# Nanobody design against Csd1

The target was the CRISPR-associated protein Csd1 from Eubacterium, or possibly one domain of it.

Target sequence: MGLNQETNNEAYVLGRIFSVIEDIQKTAKPKIVSNIADQCFSTACMKPLSVFPFIINQSSLWMREIGYKKPEKKEIYKEILINLYAKLTGGTELTYPKTLRIEEQGTFQFGYFHQKNEMAQYF

Starting nanobody (VHH): QVQLQESGGGLVQAGGSLRLSCAVSGIIVSLISVYWYRQAPGKQRELVAIINREGTIYYADSAKGRFTISRDNTKNTVYLQMDNLKPEDTAVYYCNAFDNNRRYWGQGTQVTVSS

The site was mostly helical. It centred on the target's stretch from P71 to K87, which mixes charged and hydrophobic side chains, along with Q121, Y122, R16 and the loop residue Q5. Numbering is sequential along each chain and follows no antibody scheme.

All structures were predicted, and every outcome came from comparing modelled interfaces, with nothing measured. Each round made substitutions in the incumbent, the best design up to that point.

Round 1. Y35→G in CDR1 gave a far poorer predicted binder than the starting design. The tyrosine had rested against the target's E72 and E75, and without it the nanobody could not be placed with confidence. Glycine has no side chain, so it probably left a hollow in the binding face.

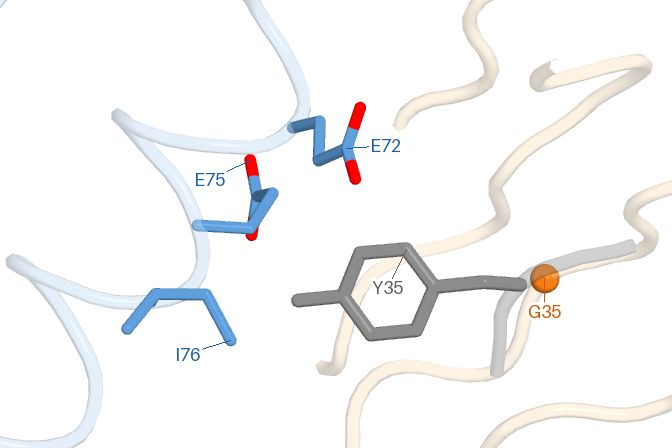
Y35→G laid onto the earlier pose near the target's E72, E75 and I76, with the old side chain gray, the new one orange and target residues blue. Each close-up shows one of several predicted models, with close polar atoms joined by dashes; the text goes by what most predictions agree on, which may be fewer bonds.

Round 2. N101→D in CDR3 was far inferior by the score. The asparagine had lain against the target's Q5 and Y122 and hydrogen-bonded to both, whereas the variant had no reliable pose. Aspartate is similar in shape but charged, which may have been costly so close to the target's hydrophobic I80.

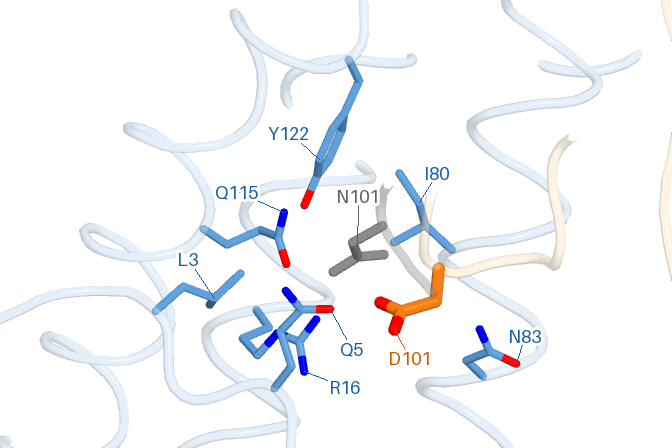
N101→D laid onto the earlier pose, with target residues including Q5, R16, I80 and Y122.

Round 3. S33→T in CDR1 made a better predicted binder, which became the incumbent. Serine had hydrogen-bonded to the target's E75, and threonine packed against that residue instead. The added methyl group probably improved the fit enough to outweigh the lost bond.

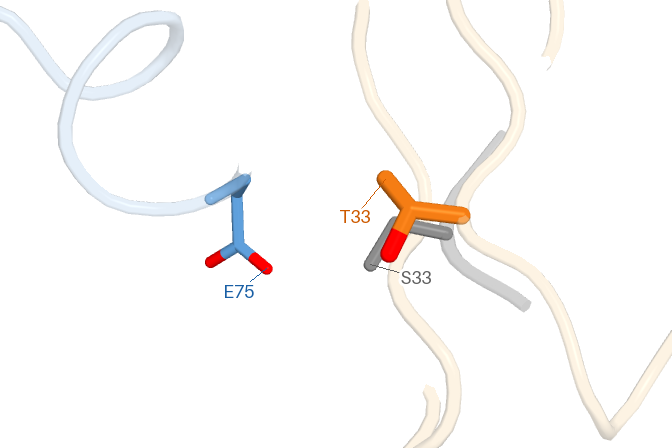
S33→T beside the target's E75.

Round 4. D99→S and N101→F, both in CDR3, were superior by the score and were carried forward. D99 had sat close to the like charge of the target's E79, which the neutral serine only grazed. F101 gave up the asparagine's hydrogen bond to Y122 but spread across the target's Q5, R16, I80, N83, L84, K87 and Y122. The binder's Y35 also reached I76. Less repulsion and more buried nonpolar surface could both have helped, and this round did not separate them.

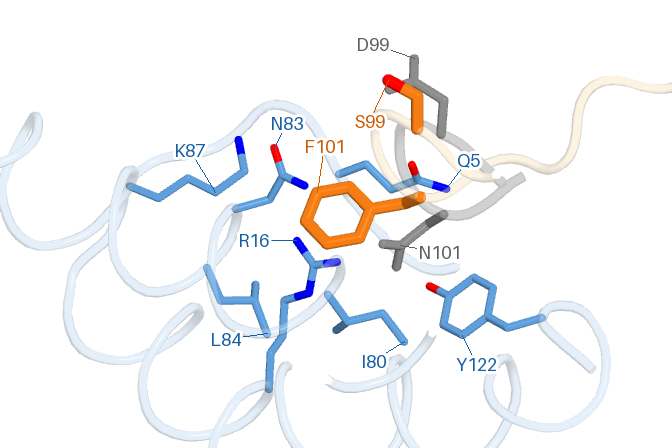
N101→F and D99→S, with the target's Q5, R16, I80, N83, L84, K87 and Y122.

Round 5. Y35→P in CDR1 with F98→L in CDR3 produced a much poorer predicted binder. Proline held none of the tyrosine's contacts with the target's E72, E75 and I76. Leucine kept the phenylalanine's packing on I76, E79 and I80 but fell short of Y122. The binder's R103 lost its salt bridge to E72, while its framework residue L47 came to rest there. Removing either aromatic ring could have contributed, and proline may also have distorted the backbone.

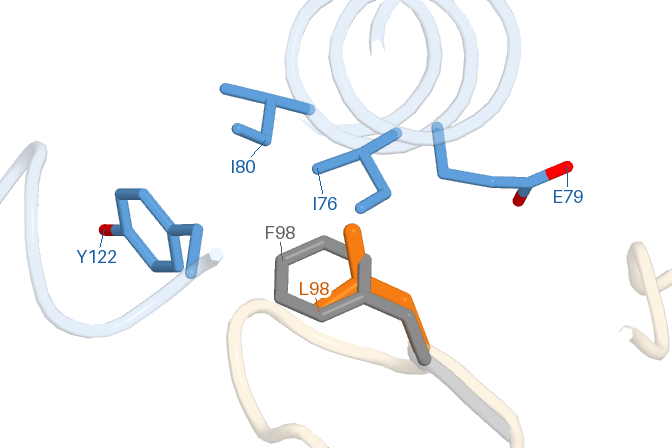
F98→L with the target's I76, E79, I80 and Y122.

Round 6. F101→G in CDR3 was inferior by the score. The broad contact made by the phenylalanine shrank to a faint brush with the target's Q5 and Y122, and the binder's Y35 slipped off I76. As a lone substitution, this showed that the F101 side chain contributed to the prediction, probably by covering the patch around I80 and L84.

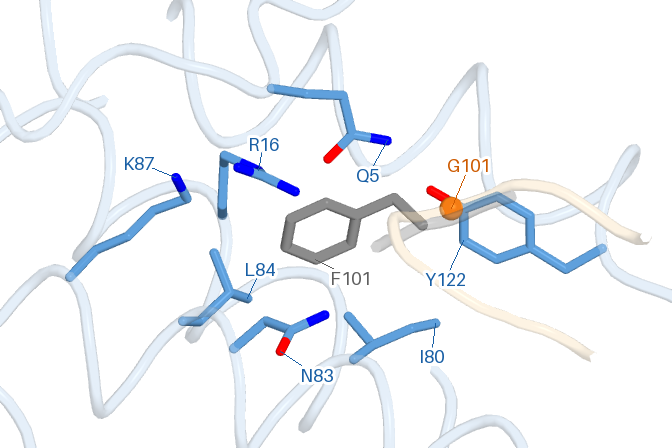
F101→G with the target's Q5, R16, I80, N83, L84, K87 and Y122.

Round 7. With E54→D in CDR2, the nanobody was a far poorer predicted binder. The glutamate had formed a salt bridge with the target's K78, but the aspartate made no lasting contact. Nearby, the binder's N52 lost both its hydrogen bond and its packing with E75. The charge was unchanged, so the shorter side chain probably could not reach the lysine, and the loop may have shifted as a result.

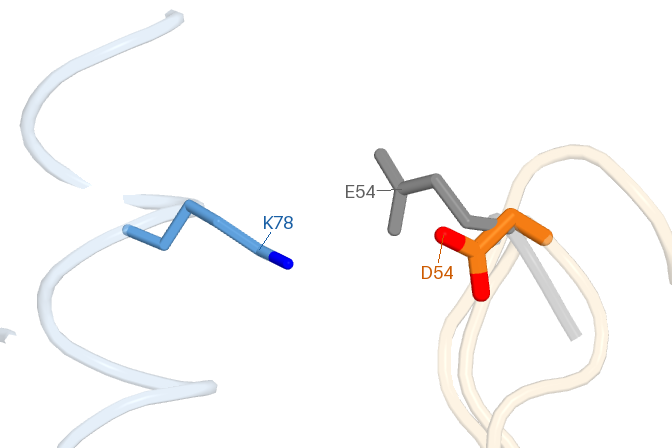
E54→D and the target's K78.

Round 8. Y35→R in CDR1 and R103→K in CDR3 together scored as far inferior. Y35 had packed against the target's E72, E75 and I76, while R103 had paired with E72 and hydrogen-bonded to the backbone of Y122. The variant yielded no trustworthy pose, so its contacts could not explain the drop. Although both new residues were positive and the surface acidic, charge evidently did not ensure a fit.

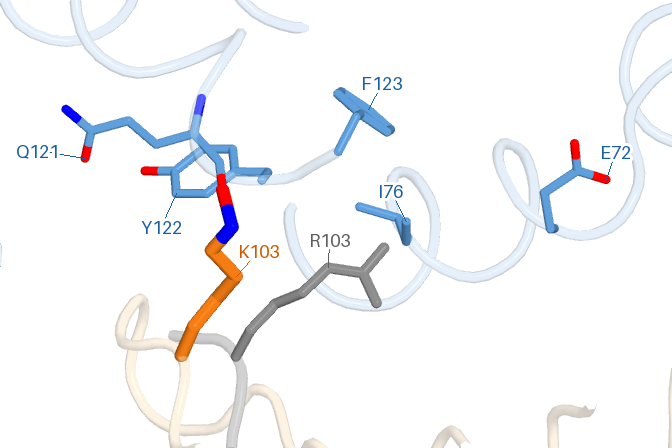
R103→K with the target's E72, I76, Q121, Y122 and F123.

Round 9. Y35→F in CDR1 plus F98→P in CDR3 gave a poorer predicted binder. F35 retained the tyrosine's packing against the target's E72, E75 and I76. P98 kept only E79, giving up I76, I80 and Y122, and the binder's I50 came away from P71. The contacts pointed to the loss of hydrophobic packing at 98 as the likelier cause, though that substitution was not tested alone.

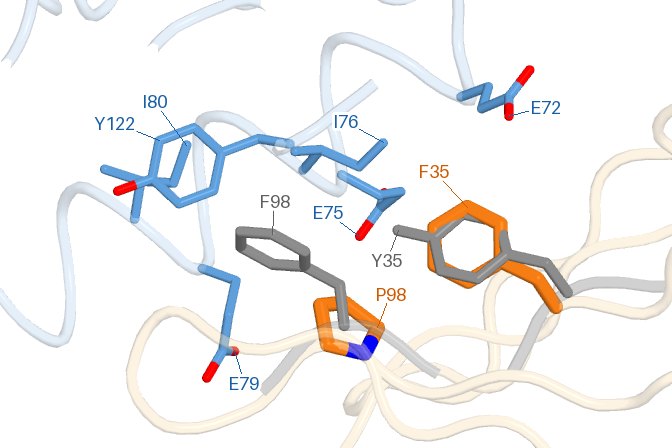
Y35→F and F98→P, with the target's E72, E75, I76, E79, I80 and Y122.

Round 10. V34→I in CDR1 and R103→H in CDR3 yielded a better predicted binder, and it took over as the incumbent. Neither residue at 34 had a stable contact with the target. H103 gave up the arginine's salt bridge to E72 but kept the hydrogen bond to the Y122 backbone and added packing against I76 and Y122. Elsewhere on the binder, L47 settled against E72 and Y58 hydrogen-bonded to E75, while the framework residue Y37 let go of E72 and Y35 left I76. The compact ring may have suited this spot better than a long charged chain, but an indirect effect of I34 was also possible.

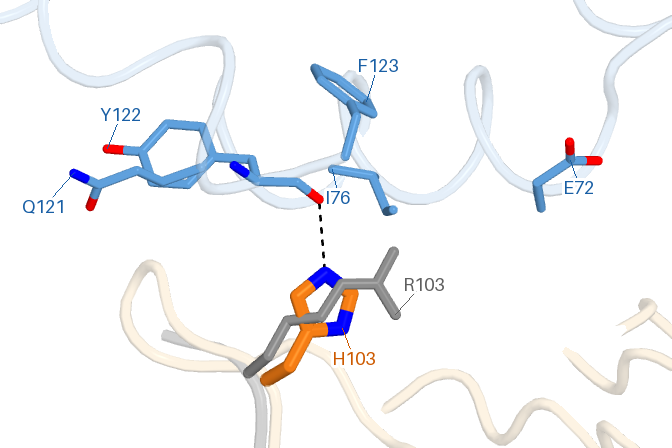
R103→H with the target's E72, I76, Q121, Y122 and F123.

Round 11. R53→V in CDR2 with N100→W in CDR3 was inferior by the score. The arginine's salt bridge to the target's E79 disappeared, and valine formed no consistent contact in its place. The tryptophan lay against N83 and K87, whereas the asparagine had only skimmed Q5. The new packing apparently did not make up for the lost charge pair, or the bulky ring carried a cost of its own.

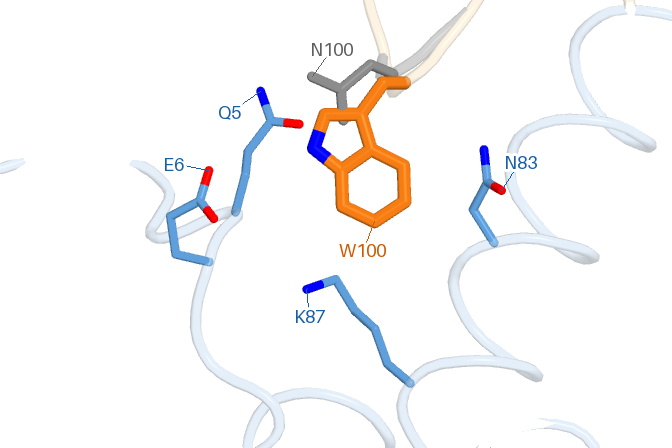
N100→W with the target's Q5, E6, N83 and K87.

Round 12. I28→L in CDR1 and I57→L in CDR2 left the score about level, and the incumbent stayed. Neither position engaged the target before or after, which fitted the small effect of exchanging such similar side chains. The binder's Y58 lost its hydrogen bond to the target's E75 at no evident cost.

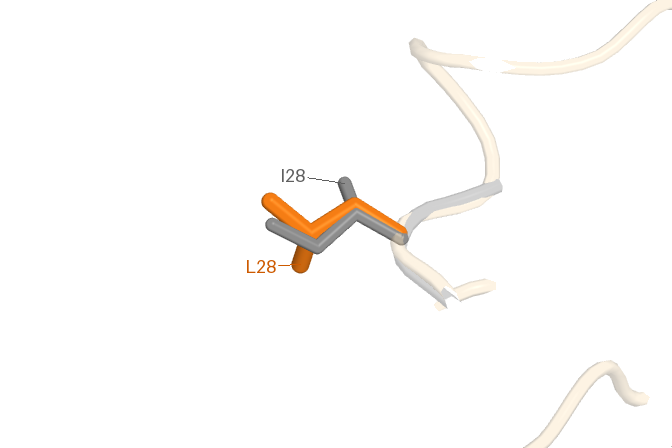
I28→L, with no target residue close enough to be drawn.

Round 13. Combining R53→W in CDR2 with S99→N in CDR3 made a poorer predicted binder. In place of the salt bridge to the target's E79, the tryptophan managed only glancing contact with K78 and I82. N99, like the serine, hardly met E79. The likeliest explanation was that this glutamate no longer had a positive partner.

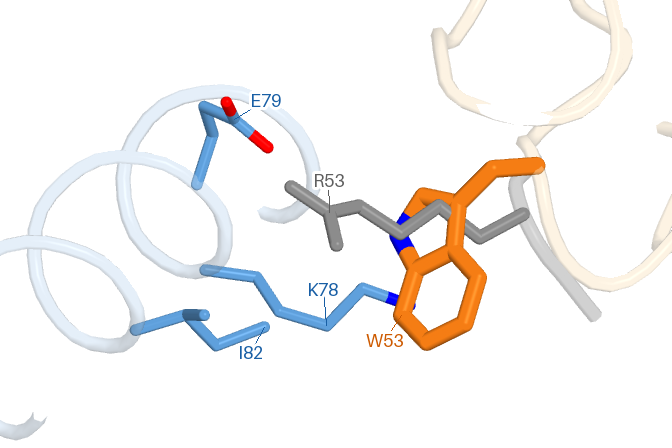
R53→W with the target's K78, E79 and I82.

Round 14. R53→M in CDR2 and S99→R in CDR3 came out roughly even with the incumbent and were not kept. Methionine lost the salt bridge and only brushed the target's E79, but R99 now packed against that glutamate and formed a salt bridge of its own. The binder's Y58 again lost its bond to E75. Read alongside rounds 11 and 13, this suggested that E79 favored a positive partner, which either loop could supply.

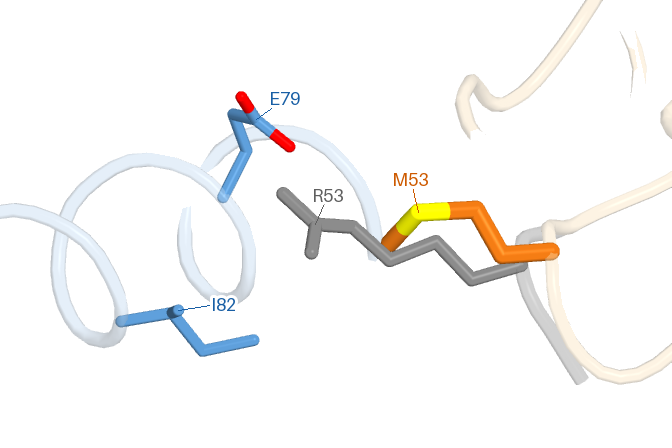
R53→M with the target's E79 and I82.

Round 15. Y35→F in CDR1 with I50→L in CDR2 was a comparable predicted binder, so the incumbent remained. F35 packed against the target's E72 and E75 as the tyrosine had. L50 kept the isoleucine's contacts with P71 and E72 and added E75. That glutamate gained a hydrogen bond from the binder's T33 and lost the one from Y58. The ring at 35 therefore seemed to matter more than its hydroxyl group.

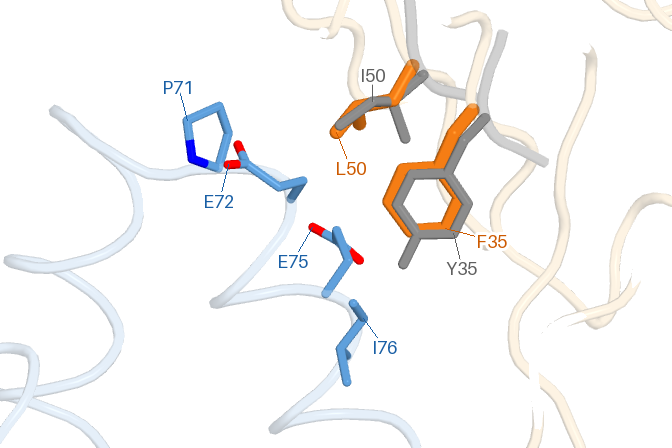
I50→L and Y35→F, with the target's P71, E72, E75 and I76.

Round 16. I50→P in CDR2 proved far inferior by the score. The isoleucine had covered the target's P71 and E72, and with proline the predicted placement became uncertain. Proline is smaller than isoleucine or leucine and cannot donate a backbone hydrogen bond, so it may have disrupted both the packing and the strand leading into the loop.

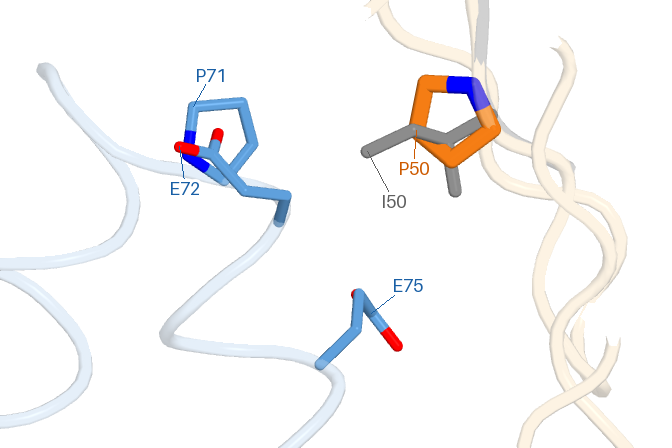
I50→P laid onto the earlier pose, with the target's P71, E72 and E75.

Round 17. R53→L in CDR2 and F101→I in CDR3 resulted in a much poorer predicted binder. Leucine made no lasting contact, and the salt bridge to the target's E79 went unreplaced. I101 kept I80, N83 and Y122 and picked up E79, but lost the phenylalanine's reach to Q5, L84 and K87. The binder's Y58 also lost its bond to E75. The missing charge pair and the smaller side chain at 101 plausibly both contributed.

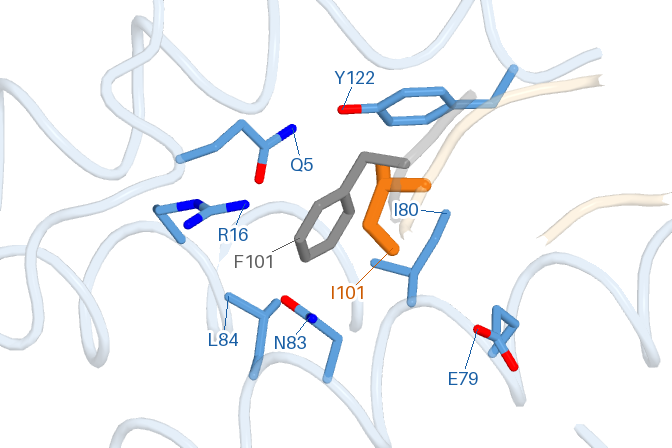
F101→I with the target's Q5, R16, E79, I80, N83, L84 and Y122.

The best design overall came from round 10 and carried S33→T, V34→I, D99→S, N101→F and R103→H. It was a far better predicted binder than the starting nanobody, and its interface was modelled with confidence.

Final sequence: QVQLQESGGGLVQAGGSLRLSCAVSGIIVSLITIYWYRQAPGKQRELVAIINREGTIYYADSAKGRFTISRDNTKNTVYLQMDNLKPEDTAVYYCNAFSNFRHYWGQGTQVTVSS

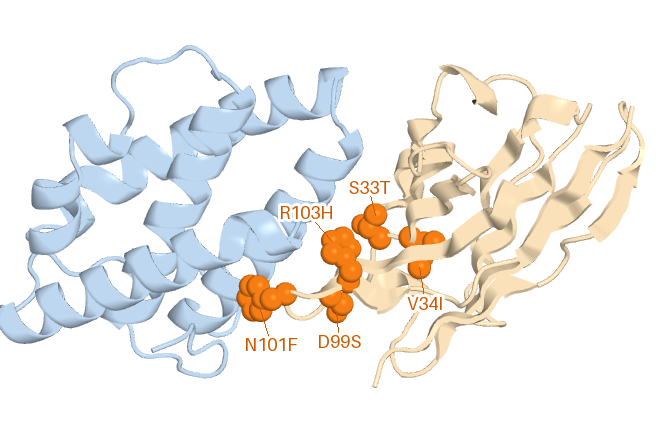
The whole final complex, with the target pale blue, the binder pale orange and the side chains that differ from the start as orange spheres.

For the target's hydrophobic surface around I76, I80, L84 and Y122, the predictions favored rings in CDR3: phenylalanine at 98 and 101, and histidine at 103, although the histidine was only tested together with I34. Over P71, E72 and E75 they favored an aromatic residue at binder position 35, isoleucine or leucine at 50, and threonine over serine at 33, with N52 and Y58 adding hydrogen bonds to E75. The target's K78 was best met by a full-length glutamate at 54. Its E79 was best met by an arginine, either at 53 or from 99, with a neutral serine at 99 in the best design.

The predictions argued against shortening E54, leaving E79 without a positive partner, and placing aspartate or glycine at 101. Glycine at 35 and proline at 50 also fared badly, as did the combinations that put proline or arginine at 35, leucine or proline at 98, or isoleucine at 101.